The target is a bacterial SRPBCC family protein: MSRVIVKSSVFPAGVEAVWEKLQNLSSLQYVAAPFAAFEPADGRNDLIWSCGEIFRFRLRLFGLLSFGVHTIRIVTFDRETLTIYSNEGNPHVPVWNHRISLKPLGSNHTQYKDEVEIDAGWKTAFVCLWAKLFYAHRQRKWKKLLK

The starting binder is a nanobody, numbered sequentially like the target: QVQLVESGGGLVQAGDSLRLSCAASGRTLSFNLEGWFRQALGKEREFVAVIFLMDGSIYYTDSVKGRFTISRDNAKNTVYLQMNSLKPEDTAVYYCARELSPPRFYPAPRRDLDYWGQGTQVTVSS

Modelled complex:
């Protein structure tokens, strides 16, 4: 059975500014570092996220451990609902479904939420613990990026 | 169904304190966010203070940091906003609100929070 983790924060920017930054691969790379490094596996450095496409990244943890190819399939990227949903995975964690959602809390503040469904078999509890730390880190980095 | 009812508003002088209460009744549900918002005349509604229930983290808008405190009484299912050192700029209708914590991924979430109170007026005279 998969597990779901949830992490929310208030970001110091309006929803439009946050949504604009979510368009960029560089935002992912910035907020993931140094926990995880995502390098495009097919050499594309100017990725534009698009629904229905599969994006492939070489995944390295803490700059040392190669975790193979992490795939991201964008299922939803919808400005109307302020939601991004992706089916993700890598050889160590085959199920990593990720929803990002935004809610305006005023003109200059946004609730940002990560919801992540994880299934790694017998390793699921350990992966979920790591993921809680990772997404808390990502959201702290987001707040620095948006200041 | 959940109903949120605010109380504790009123007219006060600058420097005074007020304590707002938001009692919830109805079905017991799991929530992700509970908080206070305000809307001054002619302005957009803005957050004042929120609690994320999964980890207990609390956020305040900058203009109220150090003066306002959000807290929760689990036994009474009530959220409080202690407002100290009130300023005329704090004059607004104050709303409490909550966001559900759904058990699994549902259709795309709404842009607004799930439950809102009817509001209580706070007026701070100079």
């Amino acid at each position: 059975m998969s597990r779901v983790i949830v992490k929310s924060s208030v970001f110091p920017a309006g929803v439009e500014a946050v949504w604009e930054k979510l368009q960029n691969l560089s935002s992912l790379q910035y907020v993931a570092a140094p926990f995880a490094a995502f390098e495009p596996a097919d050499g594309r450095n100017d990725l534009i996220w698009s629904c229905g496409e599969i994006f492939r990244f070489r995944l390295r943890l803490f700059g040392l451990l190669s975790f193979g190819v992490h795939t991201i399939r964008i299922v939803t990227f919808d400005r109307e609902t302020l939601t991004i949903y992706s089916n993700e995975g890598n050889p160590h964690v085959p199920v990593w479904n990720h929803r990002i959602s935004l809610k305006p809390l005023g003109s200059n503040h946004t609730q940002y939420k990560d919801e992540v469904e994880i299934d790694a078999g017998w390793k699921t509890a350990f992966v979920c613990l790591w993921a809680k730390l990772f997404y808390a880190h990502r959201q702290r980095k987001w707040k620095k990026l948006l200041k | 169904q959940v109903q949120l009812v605010e109380s504790g508003g009123g007219l006060v002088q600058a420097g005074d304190s007020l304590r707002l209460s938001c009692a919830a009744s109805g079905r017991t549900l799991s929530f992700n966010l509970e908080g206070w918002f305000r809307q001054a005349l002619g302005k957009e509604r803005e957050f004042v203070a929120v609690i994320f229930l999964m980890d207990g983290s609390i956020y305040y808008t900058d203009s109220v940091k150090g003066r306002f405190t959000i807290s929760r009484d689990n036994a009474k299912n009530t959220v409080y906003l202690q407002m100290n050192s009130l300023k005329p700029e704090d004059t607004a209708v104050y709303y409490c609100a909550r966001e559900l914590s759904p058990p699994r991924f549902y259709p795309a979430p709404r842009r607004d929070l799930d439950y809102w109170g009817q509001g209580t007026q706070v007026t701070v005279s100079s």

The site lies mainly on the target's β-strands, where nonpolar V10 and L105 sit among basic K7, R99, K103 and K113. The nanobody meets it with its CDR loops and part of its framework. All structures and effects on binding described here are computed predictions, not laboratory measurements. Below, residues belong to the binder unless marked as the target's, and each mutant is compared with the reference, the best design up to that point.

D112Q changes a CDR3 aspartate that grazes target K103. Predicted binding strength seems about level with the reference, which is kept. Glutamine grazes the same lysine, suggesting that this charge contributes little.

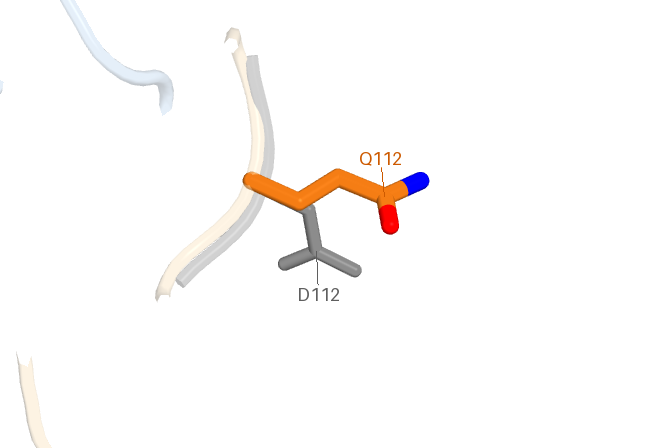
D112Q, with no target residue near enough to draw; close-ups show old side chains in gray, new ones in orange and target residues in blue. These views use one predicted model apiece and draw its polar contacts as dashes; some don't hold up in repeat predictions, and the text doesn't count them.

L33E+R111F changes a CDR1 leucine resting on target Q111 and a CDR3 arginine lying against target L82. Predicted affinity is greatly diminished. E33 forms a salt bridge with target K103 and a hydrogen bond to target Q111, but F111 finds no stable partner. Hydrogen bonds from N32 to target S8 and from F47 to target L105 disappear, so the losses may outweigh the new charge pair.

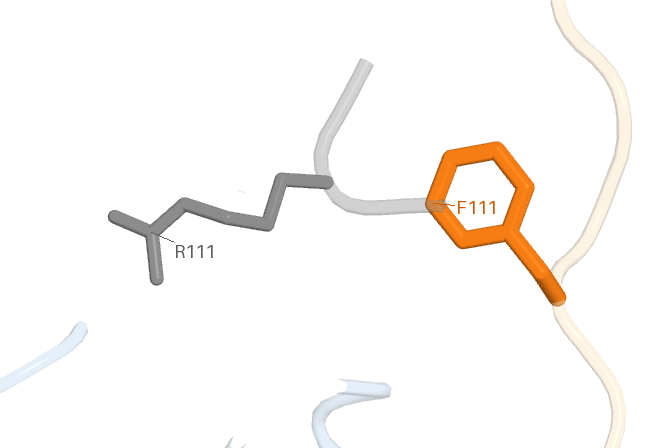
R111F, with the old binder laid onto the new pose and no target residue near enough to draw.

L33Q+E99Y changes the same leucine and CDR3 E99, which forms salt bridges with target K103 and K113 and a hydrogen bond to target Q111. When the pair is introduced, the modelled complex is far weaker. No reliable pose emerges. Removing the acid between the lysines is a plausible cause, though L33Q may contribute.

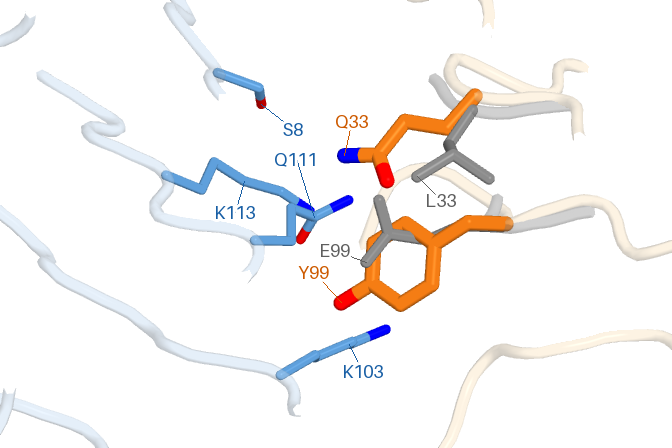
L33Q+E99Y laid onto the reference pose, with target S8, K103, Q111 and K113.

F52Q+D55E+Y59E+P109E mainly alters CDR2, where F52 covers target S8, S9, V10 and Q111, D55 pairs with target K7, and Y59 hydrogen-bonds to target S9 and K143. In CDR3, P109 rests on target R99. The predicted grip is far looser than before. The binder cannot be placed with confidence, perhaps because flexible polar side chains substitute poorly for rings lying across a strand.

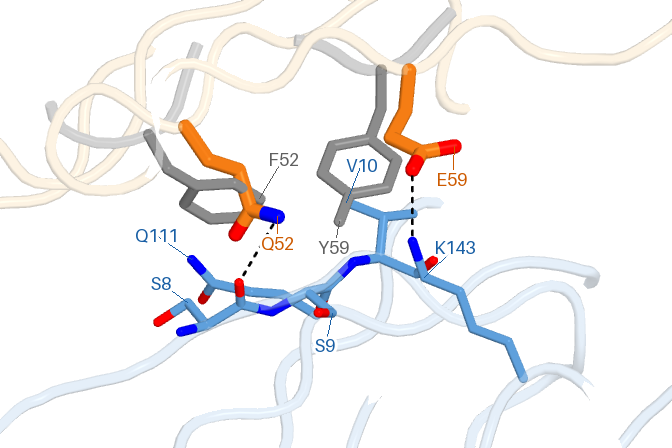
F52Q+Y59E with target S8, S9, V10, Q111 and K143.

F52R+E99D+Y106R+D114T changes the strand-covering F52, the salt-bridging E99, Y106, whose backbone bonds to target R99, and CDR3 D114, which brushes target K103. Taken together, the changes appear to disfavor predicted binding strongly. The pose is uncertain. Added positive charge may suit this basic surface poorly, but no single change can be blamed.

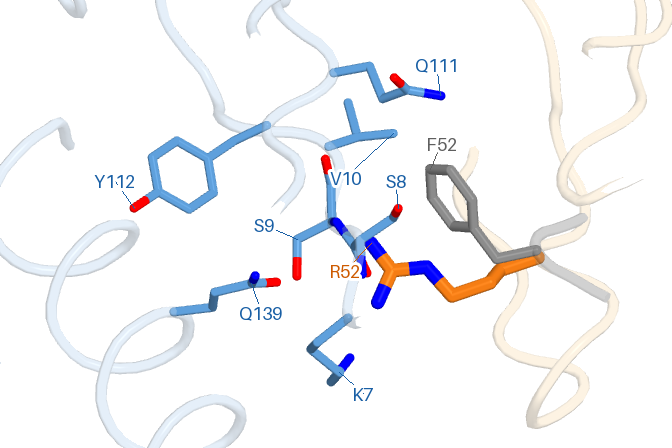
F52R laid onto the reference pose, near target K7, S8, S9, V10 and Q111.

L33F+Y106W enlarges the CDR1 residue against target Q111 and the CDR3 residue bonded to target R99. Computed binding strength seems far lower than for the reference. F33 still meets target Q111, while W106 lies against target R99 without the backbone hydrogen bond. That loss, or crowding by either ring, could be responsible.

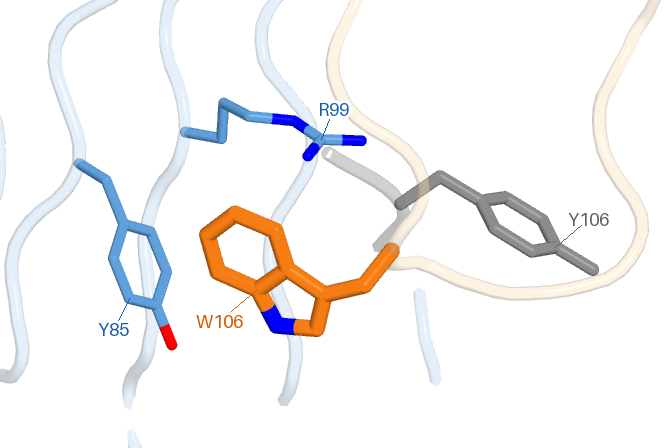
Y106W with target Y85 and R99.

Y59H+P107E changes the tyrosine bonded to target S9 and K143 and a CDR3 proline with no lasting contact. Predicted affinity is diminished. H59 stays against target S9 and V10 but loses the hydrogen bonds, probably for lack of reach. The E107 backbone takes over from Y106 in bonding to target R99, and CDR3 gains backbone bonds to target K103, while N32 and L33 lose their contacts.

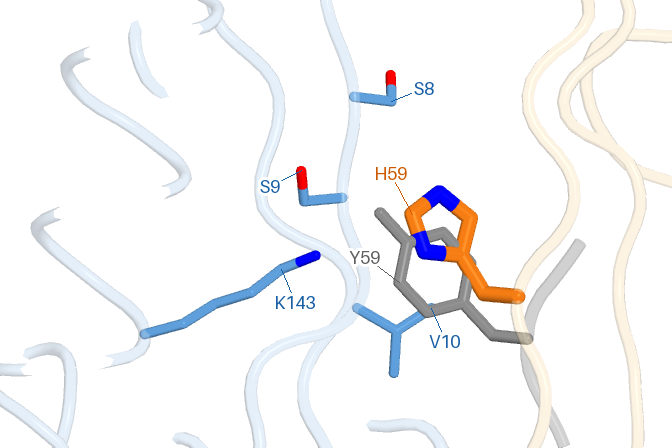
Y59H with target S8, S9, V10 and K143.

F52N+E99L+F105P+D114E changes the strand-covering F52, the acids beside target K103, and CDR3 F105, which nestles among target Y85, N97, R99, E115, V116 and E117. With these changes, the modelled complex is far weaker. No dependable pose is found, plausibly because aromatic packing and salt bridges are removed at once.

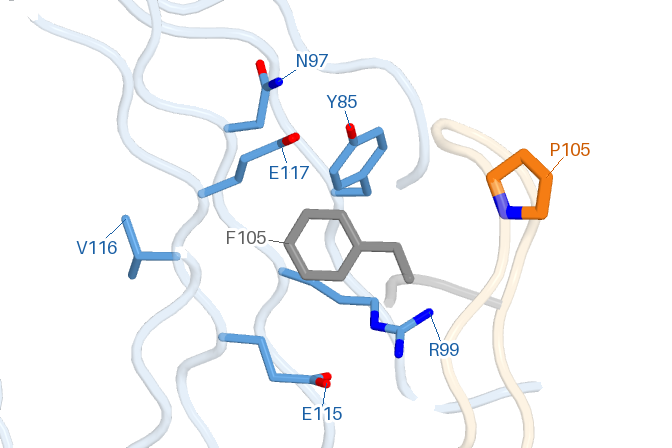
F105P laid onto the reference pose, with target Y85, N97, R99, E115, V116 and E117.

R111A shortens the arginine lying against target L82. The predicted grip is looser than before. Alanine only skims target K103 and P104, suggesting that the long arginine side chain supplies useful packing.

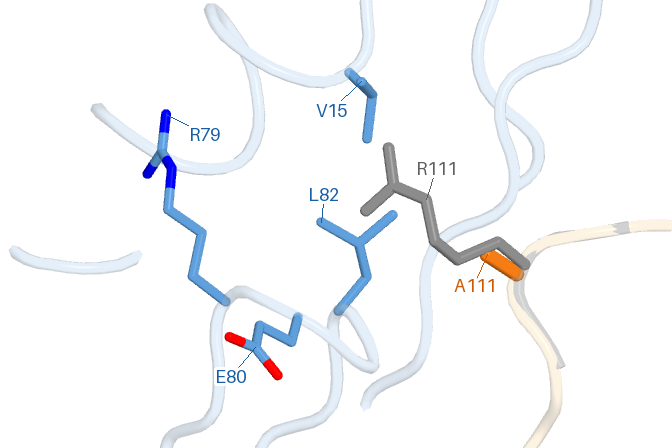
R111A with target V15, R79, E80 and L82.

P109S replaces the CDR3 proline resting on target R99. Taken on its own, it appears to favor predicted binding, and this mutant becomes the reference. Serine touches the target only lightly, but P107 now meets target Y85, the A108 backbone bonds to target R99, and F105 trades target V116 for target V4. Releasing the proline's backbone constraint may let the loop settle better.

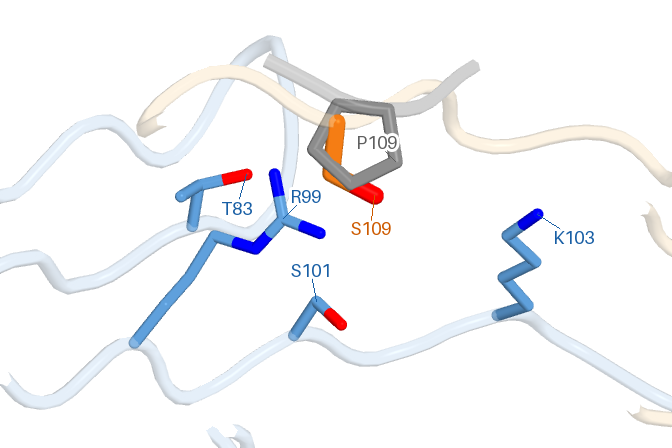
P109S with target T83, R99, S101 and K103.

F52I+S109P changes the ring covering target S8, S9, V10 and Q111 and reverts the lightly engaged serine. Predicted binding strength seems far lower than for the reference. P109 meets target T83 and R99, while I52 reaches only target S8. F47 loses target V10, and Y59 loses its bond to target S9. The drop exceeds what reversion alone should cost, suggesting that F52 also supports its neighbors.

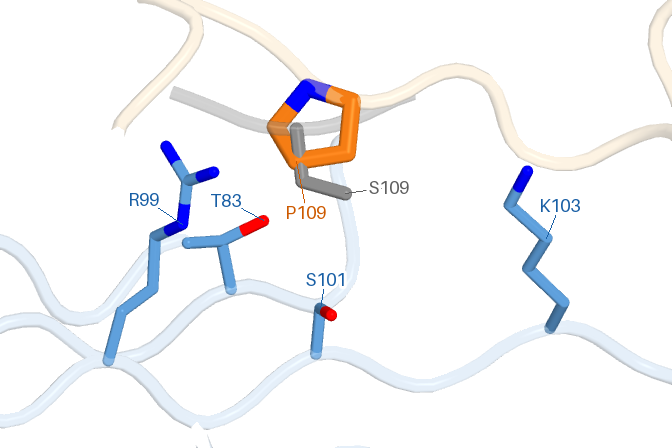
S109P with target T83, R99, S101 and K103.

F52I+Y106S+S109P+L113F repeats those changes and also alters Y106, bonded to target R99, and CDR3 L113, which grazes target K103. Computed affinity is greatly diminished. S106 keeps the backbone bond, and F113 settles against target K103 and L105. The same losses recur around I52, and new CDR3 contacts apparently cannot compensate.

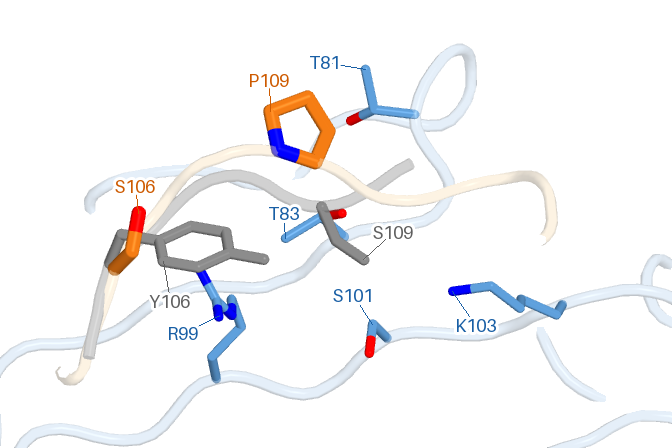
Y106S+S109P with target T81, T83, R99, S101 and K103.

M54L+Y106S changes a CDR2 methionine with no stable contact and the tyrosine bonded to target R99. When the pair is introduced, the modelled complex is tighter, and both changes join P109S in the reference. L54 reaches target V6, S106 keeps the backbone bond, and S109 now rests on target R99. The added nonpolar contact may explain the gain, although neither change is tested alone.

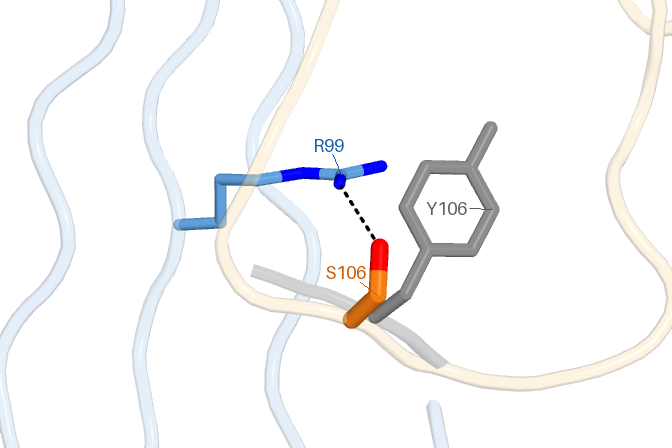
Y106S with target R99.

L33T+F52M+S109G+R111Y spans all the CDRs. L33 and F52 adjoin target Q111, S109 rests on target T83 and R99, and R111 meets target L82 and the backbone of target E80. The predicted grip is far looser than before. T33 adds a hydrogen bond to target Q111, but M52 misses target V10, G109 makes only glancing contact, and Y111 lies on target L82 and P104 without the backbone bond. These losses probably add up.

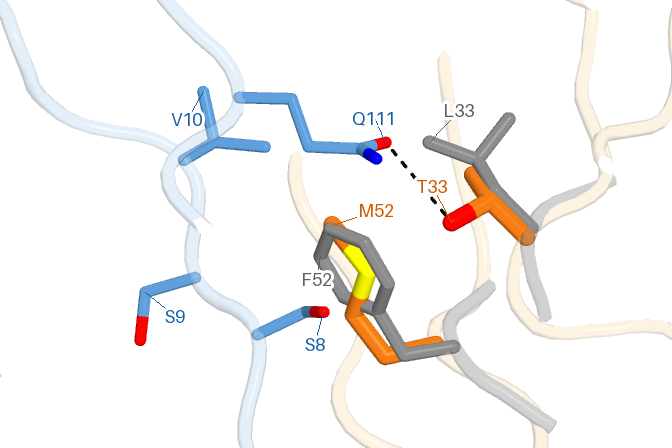
L33T+F52M with target S8, S9, V10 and Q111.

D55S replaces the CDR2 aspartate paired with target K7. Taken on its own, it appears to disfavor predicted binding strongly. Serine holds no lasting contact, which points to the salt bridge as an important anchor.

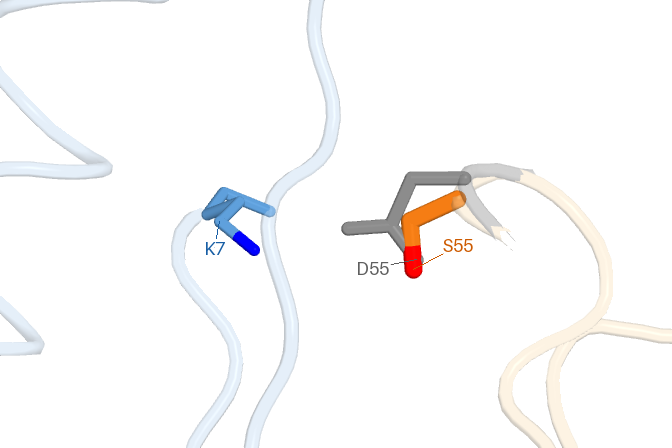
D55S with target K7.

E34M+L54V+S101L+P107S changes L54, against target V6, and P107, against target Y85, along with CDR1 E34 and CDR3 S101, which have no stable target partners. Predicted binding strength seems higher than for the reference, and all four changes are carried forward. V54 and S107 keep those contacts, L101 joins V54 on target V6, F105 regains target V116, and M34 remains unengaged. Fuller nonpolar cover of target V6 is a likely reason, but the contributions cannot be separated.

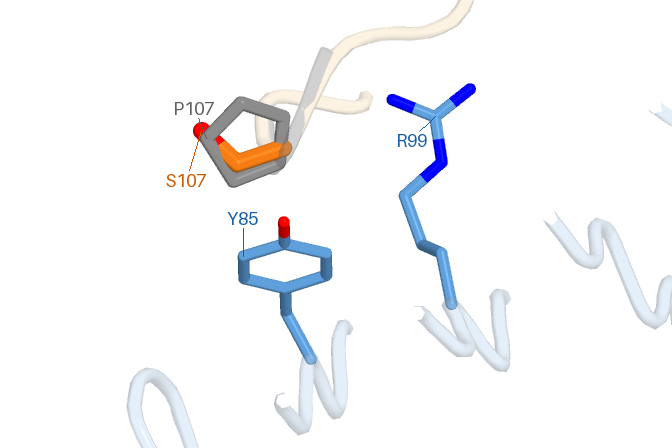
P107S with target Y85 and R99.

N32D changes the CDR1 asparagine hydrogen-bonded to target S8. Predicted affinity is diminished. Aspartate keeps that bond and adds a salt bridge to target K113, but F105 loses target V116 and R111 loses its bond to target E80. Burying another acid near a lysine already paired with E99 may cost more than it returns.

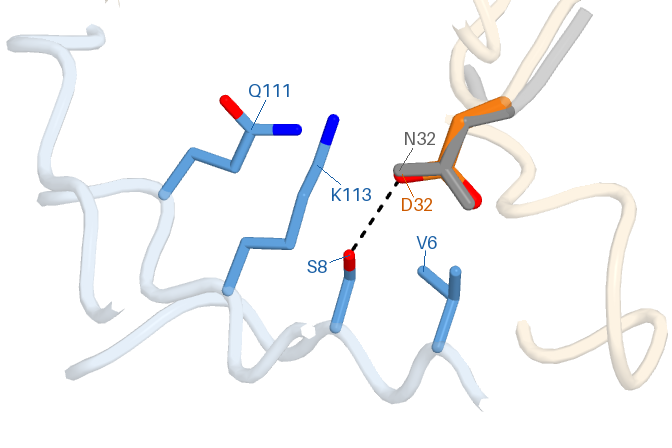
N32D with target V6, S8, Q111 and K113.

S109T adds a methyl group to the serine against target T83 and R99. With this change, the modelled complex is about as tight, and the reference is kept. T109 hydrogen-bonds to target T83 and the backbone of target T81, while S107 leaves target Y85, so gains and losses may cancel.

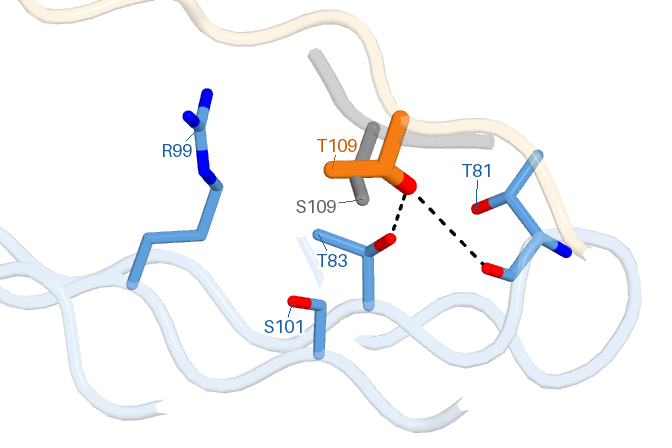
S109T with target T81, T83, R99 and S101.

The best design, predicted to bind far better than the start and modelled with a confident interface, carries E34M+M54V+S101L+Y106S+P107S+P109S: QVQLVESGGGLVQAGDSLRLSCAASGRTLSFNLMGWFRQALGKEREFVAVIFLVDGSIYYTDSVKGRFTISRDNAKNTVYLQMNSLKPEDTAVYYCARELLPPRFSSASRRDLDYWGQGTQVTVSS

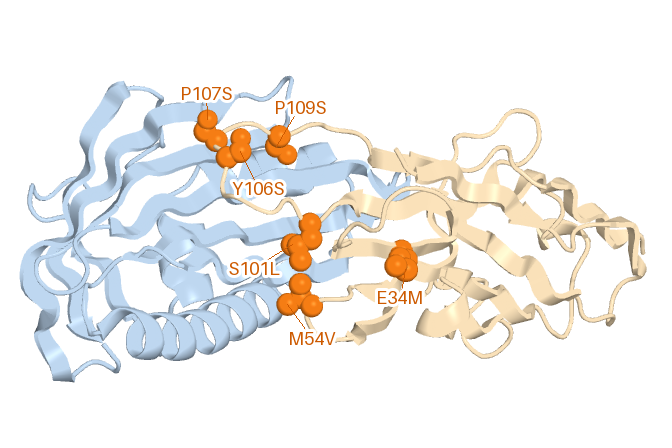
The final complex, with the target pale blue, the binder pale orange and side chains that differ from the start as orange spheres.

Against this target, the predictions favor aromatic packing on the strands, flanked by acids that meet particular lysines. F52 and Y59 cover the strand around target S9, F105 sits beside target Y85, and framework F37 and F47, never varied, cover target L105. D55 pairs with target K7, and E99 with target K103 and K113. Single changes support an acid at binder position 55, a neutral amide at 32, a long arginine at 111, and serine or threonine at 109. The case for F52, Y59, E99 and F105, and for nonpolar residues at 54 and 101 over target V6, rests on combined changes. Position 106 bonds through its backbone and accepts serine. The predictions disfavor mutants that strip the interface rings or existing salt bridges, and new acids in CDR1 bring no expected benefit even when they find a target lysine.